# Nanobody designs against an archaeal Mrr-like domain

The target was a restriction system protein containing an Mrr-like N-terminal domain, from a Candidatus Bathyarchaeota archaeon; the sequence may represent just one domain.

Target: MEKRTTKPEYIEPLLNTLKKLGKTEEETLYEQTYKTIKTKLYPSDRAILPNGEPRWRYQMQHMLDGLVESGKIIKKEGKIWVNENQRS

Starting nanobody: QVQLQESGGGLVQAGGSLRLSCAASGSSISLYDTTWYRQAPGKQREWVATMDDYGRKEYASSVEGRFTLSRDNAKNTVYLQMNSLKPEDTAVYYCNLNRGIRMYWGQGTQVTVSS

In silico complex, binder last:
Amino acid sequence: MEKRTTKPEYIEPLLNTLKKLGKTEEETLYEQTYKTIKTKLYPSDRAILPNGEPRWRYQMQHMLDGLVESGKIIKKEGKIWVNENQRS
Amino acid sequence: QVQLQESGGGLVQAGGSLRLSCAASGSSISLYDTTWYRQAPGKQREWVATMDDYGRKEYASSVEGRFTLSRDNAKNTVYLQMNSLKPEDTAVYYCNLNRGIRMYWGQGTQVTVSS
Repeated sequence: MEKRTTKPEYIEPLLNTLKKLGKTEEETLYEQTYKTIKTKLYPSDRAILPNGEPRWRYQMQHMLDGLVESGKIIKKEGKIWVNENQRS
Repeated sequence: QVQLQESGGGLVQAGGSLRLSCAASGSSISLYDTTWYRQAPGKQREWVATMDDYGRKEYASSVEGRFTLSRDNAKNTVYLQMNSLKPEDTAVYYCNLNRGIRMYWGQGTQVTVSS
């Protein structure tokens, strides 16, 4: 199996980036997170999935969706921020 | 609003060279990572090479040493110089601009390498 970036390797930069930015727009979070991970992506992460997206972009969006669903990140009306009220 | 037009494809004999162009309008290419992909008949679209907004270049192992990325900001155009072409390089080549979530694709240009 070809090496691929793992779920934690997307989740950690997403959280760290958002903590540094504070409340921001979702597009800004994606752009800044991508800047931190793009030099670490493997060729397999750049493959195009059947939906037309690169695997890395699908995985980052999927992990962010999971963080919102679990309540670790709040997304509301185009703004996004870390939920500081959730017990870890 | 960003539009991409690839050009420079064609028919070439094995061992030959082609230079692909990706001309952008609606935004500056300097704001984006530029990626070339290719798709052969019956296959998934394959990553070929990326130039990031800092100018760092990465290539797929199958093309490294034969293909070279460059750009001309004044013409708002990215180039893929393809040397030592092989029949397995035959594909439609697509240009992609990306900066994380905003992503744009060209229509593609056909490259055919005959043996």

The site combined helical target residues, including Glu27, Tyr30, Glu31, Tyr34, Lys38, Arg46, Trp56 and Arg57, with loop residues such as Ile48 and Pro54. The nanobody met it with all three binding loops (CDR1 to CDR3) and part of its framework. Numbering runs sequentially along each chain, without an antibody scheme.

All structures and effects on binding came from a prediction model, not from experiments. Each design was built on and compared with the best so far, called the baseline. Swapped residues always belong to the binder.

## 1. Positions 57 and 101

Swapping lysine 57 to isoleucine and isoleucine 101 to phenylalanine was predicted to strengthen binding, and both swaps entered the baseline. Neither residue at position 57, in CDR2, held a steady contact. In CDR3, Phe101 lay against the target's Glu27 and Tyr30 as isoleucine had, though without the backbone hydrogen bond to target Arg57. An aromatic ring may suit the neighboring tyrosine, but the swaps were not separated here.

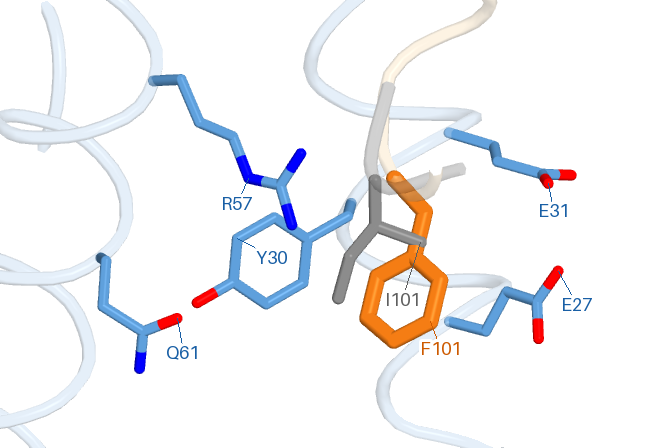
Isoleucine 101 to phenylalanine near target Glu27, Tyr30 and Arg57, with the old side chain gray, the new one orange and target residues blue. Throughout, dashed lines are the polar contacts of just the one model drawn; the text follows the consensus of the predictions, so the two can differ.

## 2. Positions 52 and 100

With aspartate 52 to arginine and glycine 100 to proline, the design ranked far worse and had no reliable placement on the target. Asp52 had grazed target Lys38, which could repel an arginine. Gly100 had lain close to target Tyr30, Glu31, Tyr34, Trp56 and Arg57, where proline might crowd the surface or distort CDR3.

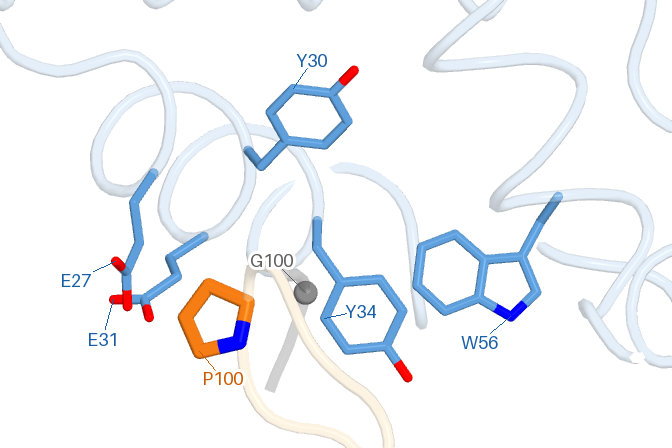
Glycine 100 to proline, laid onto the baseline pose, near target Tyr30, Glu31, Tyr34 and Trp56.

## 3. Position 53

Aspartate 53 to tyrosine was predicted to weaken binding greatly. The CDR2 aspartate had formed a salt bridge with target Lys38, whereas tyrosine rested against target Lys35. The new packing apparently could not replace the charge pair.

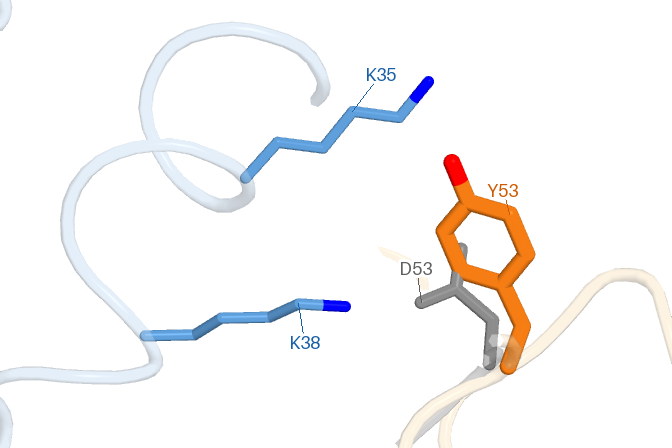
Aspartate 53 to tyrosine beside target Lys35 and Lys38.

## 4. Position 98

The swap of asparagine 98 to lysine was far inferior by the score. In CDR3, Asn98 had hydrogen-bonded to target Tyr34 and nestled against both it and target Trp56. Lysine left the pose uncertain, perhaps because a long, charged side chain fitted poorly beside these rings.

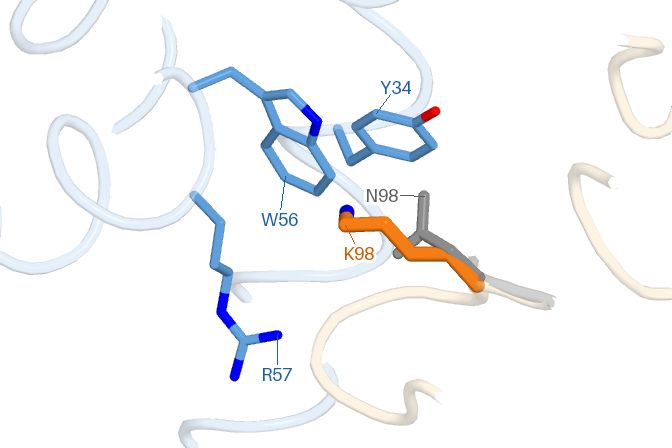
Asparagine 98 to lysine, overlaid on the baseline pose, near target Tyr34 and Trp56.

## 5. Positions 50 and 101

Threonine 50 to valine, together with phenylalanine 101 to isoleucine, ranked far worse. No dependable pose emerged. Thr50, in CDR2, had only brushed target Arg46, while Phe101 had covered target Glu27 and Tyr30. Because the starting design accommodated Ile101, the loss of threonine's hydroxyl was a plausible contributor, though it was not tested alone.

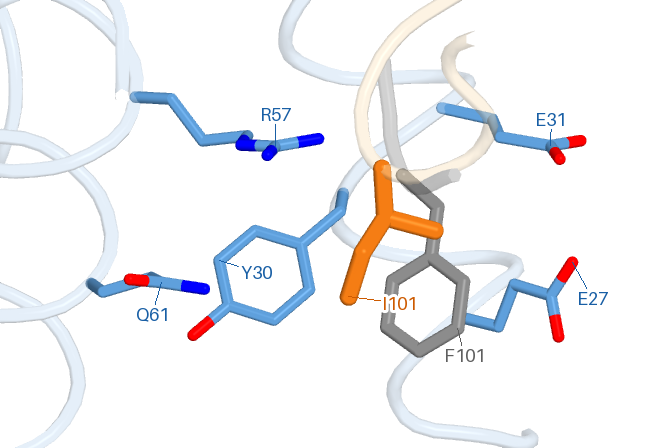
Phenylalanine 101 to isoleucine near target Glu27, Tyr30 and Glu31.

## 6. Positions 50 and 98

A large weakening of binding was predicted for threonine 50 to aspartate with asparagine 98 to histidine. Asp50 gained a salt bridge to target Lys38, and His98 still touched target Tyr34 and Trp56 but lacked asparagine's hydrogen bond. Binder Asp33 also lost its hold on Tyr34, and binder Trp47 left target Pro43. New contacts from binder Arg56 and Phe101 apparently did not compensate.

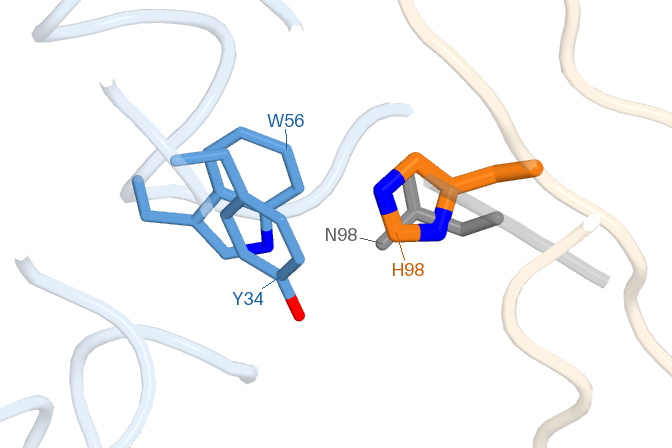
Asparagine 98 to histidine against target Tyr34 and Trp56.

## 7. Position 101

Phenylalanine 101 to leucine was inferior by the score. Leucine kept the packing with target Glu27 and Tyr30 and made a backbone hydrogen bond to target Arg57, but binder Met103 lost touch with target Trp56. A broad, flat ring may have seated CDR3 better than a branched side chain.

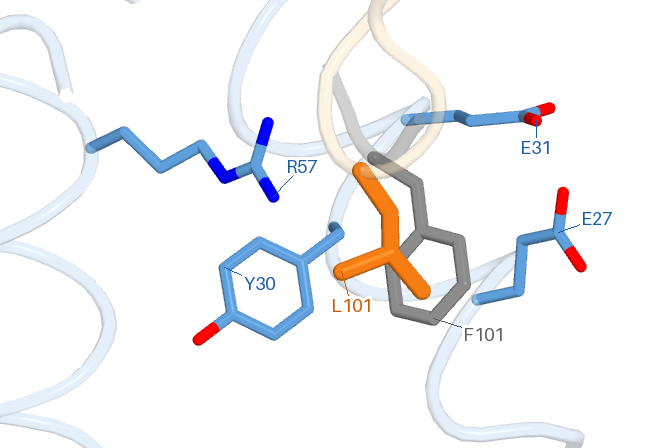
Phenylalanine 101 to leucine near target Glu27, Tyr30 and Arg57.

## 8. Positions 52 and 54

The design carrying aspartate 52 to leucine and tyrosine 54 to aspartate ranked better and became the baseline. Leu52 packed against target Lys38, which aspartate had scarcely reached, presumably using the lysine's hydrocarbon stem. Nearby, binder Thr50 settled against target Arg46 and binder Arg56 against target Thr39. Position 54 had no steady contact before or after, although its new charge might have suited this basic patch. Neither swap could be credited alone.

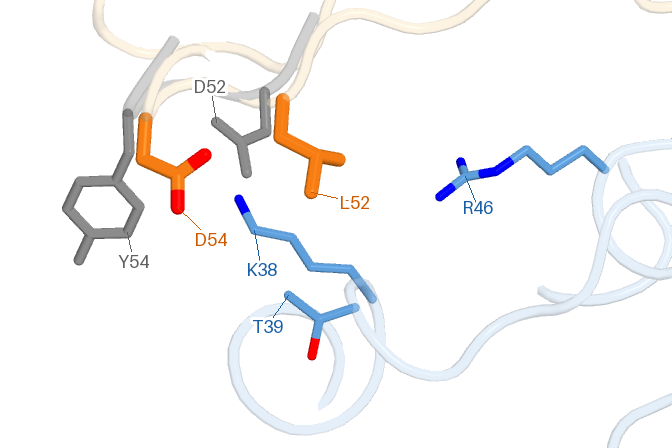
Aspartate 52 to leucine and tyrosine 54 to aspartate, with target Lys38, Thr39 and Arg46.

## 9. Positions 99 and 102

Changing arginine 99 to glycine and arginine 102 to histidine was predicted to weaken binding. Arg99 had lain along target Glu31 and formed a salt bridge with it; glycine hardly reached it. His102 hydrogen-bonded to and touched target Glu27, where the baseline's arginine had no steady contact, while binder Met103 slipped off target Trp56. The losses probably outweighed that gain.

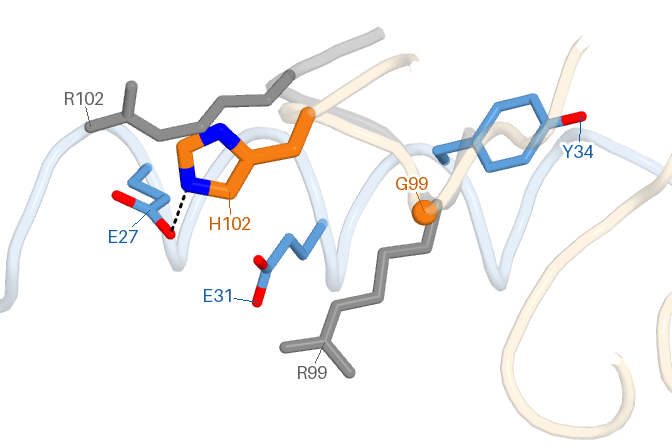
Arginine 99 to glycine and arginine 102 to histidine near target Glu27 and Glu31.

## 10. Positions 50 and 103

Threonine 50 to phenylalanine with methionine 103 to tyrosine proved far inferior by the score. Phe50 still touched target Arg46, but binder Glu58 lost its salt bridge to that residue. In CDR3, Tyr103 leaned on target Arg57 instead of methionine's partners, Pro54 and Trp56. The bulky rings may have shifted the interface, despite a new hydrogen bond from binder Trp47 to target Pro43's backbone and a salt bridge from binder Arg102 to target Glu27.

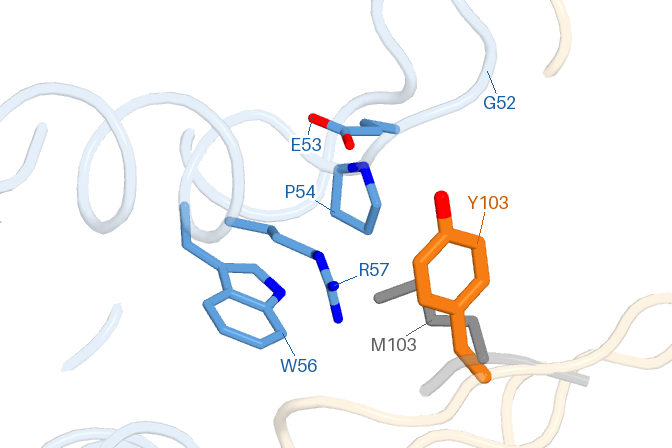
Methionine 103 to tyrosine near target Pro54, Trp56 and Arg57.

## 11. Positions 52 and 101

Leucine 52 to aspartate, combined with phenylalanine 101 to glycine, ranked far worse, with no trustworthy pose. Leu52 had rested on target Lys38. In this baseline, Phe101 had both packed against target Glu27 and Tyr30 and made the backbone hydrogen bond to target Arg57. Earlier baselines had tolerated Asp52, so removing the ring was the likelier cause.

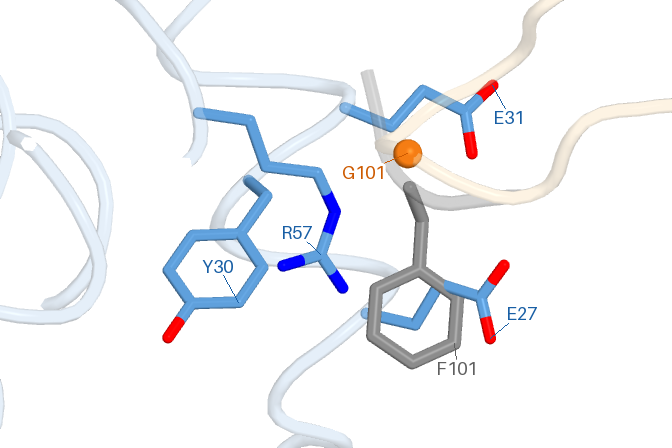
Phenylalanine 101 to glycine beside target Glu27, Tyr30 and Arg57.

## 12. Position 56

Arginine 56 to lysine ranked about the same, and the baseline kept its arginine. Lysine preserved the positive charge in CDR2 but gave up the packing against target Thr39, suggesting that this contact contributed little.

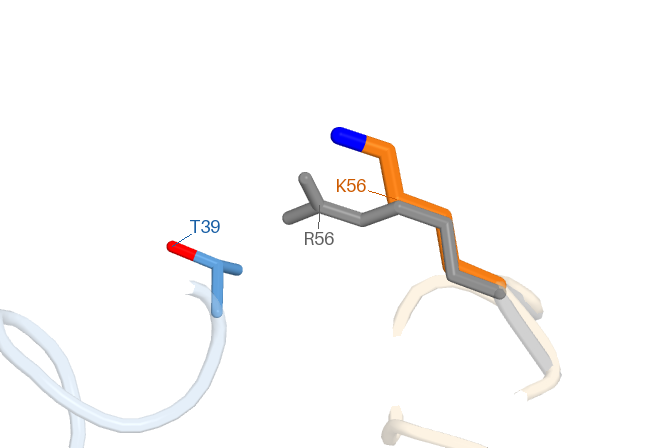
Arginine 56 to lysine beside target Thr39.

## 13. Positions 100 and 101

Glycine 100 to glutamine and phenylalanine 101 to histidine were together predicted to weaken binding sharply. The model could not place this nanobody with confidence. Glutamine added bulk where glycine had skimmed target Tyr30, Tyr34 and Trp56, and histidine offered a smaller, more polar ring to target Glu27 and Tyr30. Either could have unsettled CDR3.

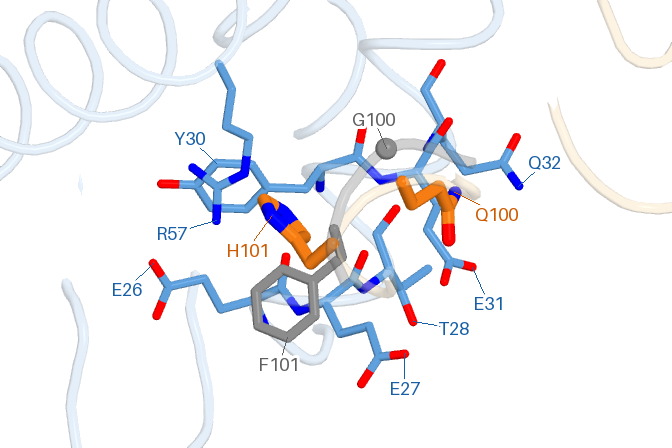
Glycine 100 to glutamine and phenylalanine 101 to histidine, laid onto the baseline pose, near target Glu27, Tyr30, Glu31 and Arg57.

## 14. Position 103

Methionine 103 to leucine was superior by the score and was carried into the baseline. Leucine stayed against target Pro54 but lost methionine's contact with target Trp56, so the contacts did not explain the gain. A compact, less flexible hydrophobic side chain may simply have fitted the proline better.

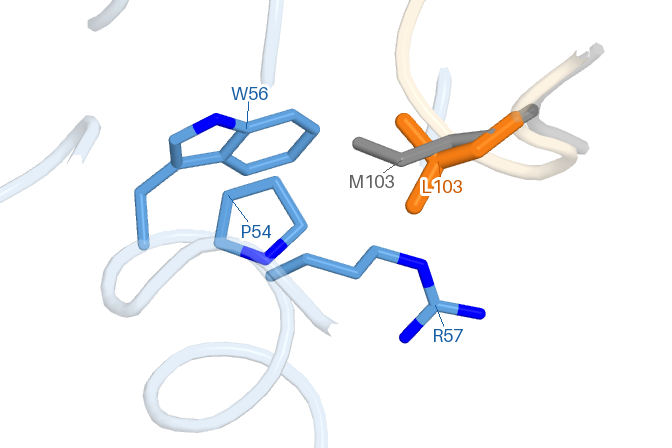
Methionine 103 to leucine near target Pro54 and Trp56.

## 15. Position 98

Asparagine 98 to arginine ranked far worse. As with lysine, no convincing pose replaced the one in which asparagine met target Tyr34 and Trp56. All three replacements tried here were larger than asparagine, consistent with a tight space that suited a short hydrogen-bonding group.

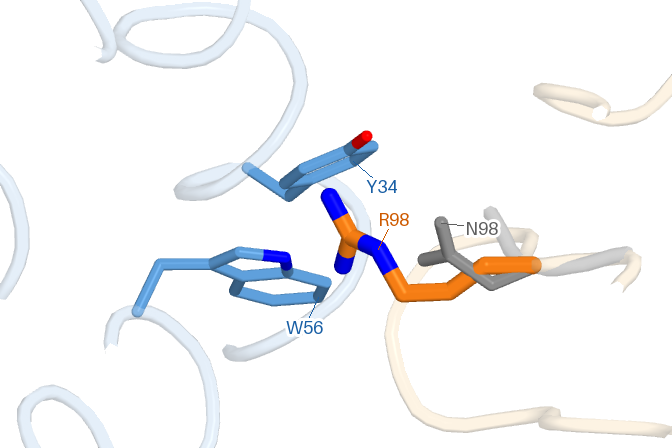
Arginine in place of asparagine 98, overlaid on the baseline pose, beside target Tyr34 and Trp56.

## 16. Positions 33 and 50

Predicted binding weakened greatly with aspartate 33 to glycine and threonine 50 to leucine, and the pose became uncertain. Asp33, in CDR1, had hydrogen-bonded to target Tyr34, paired with the charge of target Lys38 and packed against both. Glycine had no side chain for these roles, while leucine added bulk where Thr50 met target Arg46. Their separate effects remained unknown.

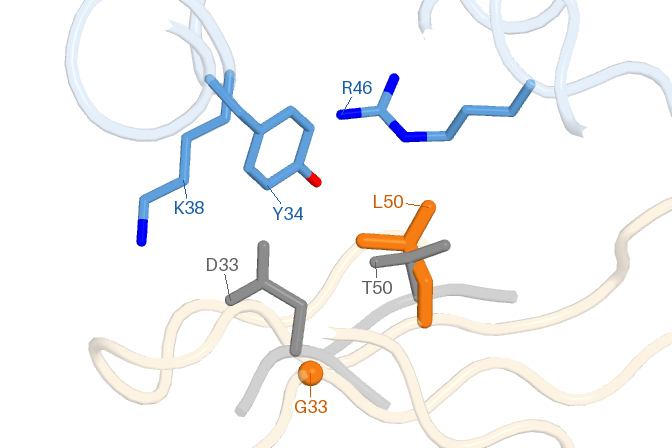
Aspartate 33 to glycine and threonine 50 to leucine near target Tyr34, Lys38 and Arg46.

## The resulting nanobody

The best overall was design 14, carrying Leu52, Asp54, Ile57, Phe101 and Leu103. It ranked far better than the start and had a confidently predicted interface.

Final nanobody: QVQLQESGGGLVQAGGSLRLSCAASGSSISLYDTTWYRQAPGKQREWVATMLDDGRIEYASSVEGRFTLSRDNAKNTVYLQMNSLKPEDTAVYYCNLNRGFRLYWGQGTQVTVSS

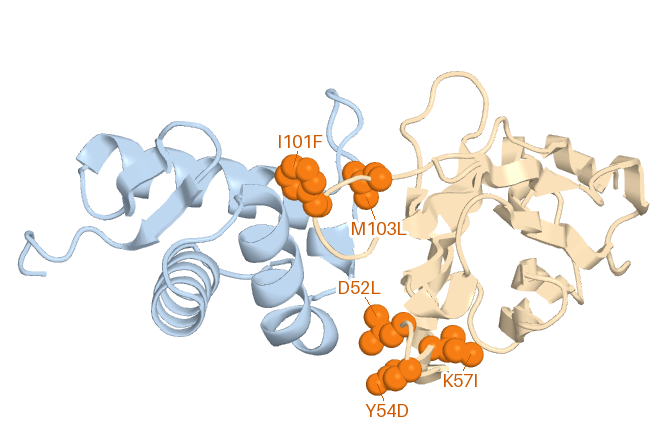
The whole final complex, with the target pale blue, the binder pale orange and side chains that differ from the start as orange spheres.

## What this target wants from a binder

The predictions favored complementary charges: binder Asp33 and Asp53 against target Lys38, binder Glu58 against target Arg46, and binder Arg99 against target Glu31. Of these, only Asp53 was tested alone.

In CDR3, they favored a short amide at 98 for target Tyr34 and Trp56, a hydrophobic aromatic ring at 101 for target Glu27 and Tyr30, and leucine at 103 for target Pro54. In CDR2, Leu52 and Asp54 were favored as a pair, and position 56 accepted either arginine or lysine.

The framework also carried the interface, though these residues were never varied. Binder Tyr37, Arg45 and Trp105 packed around target Ile48, Tyr37 hydrogen-bonded to the backbone of target Arg46, and binder Trp47 lay against target Pro43 and Arg46.

The predictions argued against long, basic side chains at 98, trading the acid at 53 for tyrosine, and smaller side chains at 101. Every design that replaced Thr50 or Gly100 also ranked far worse, always alongside another swap, so keeping both small residues was the cautious reading.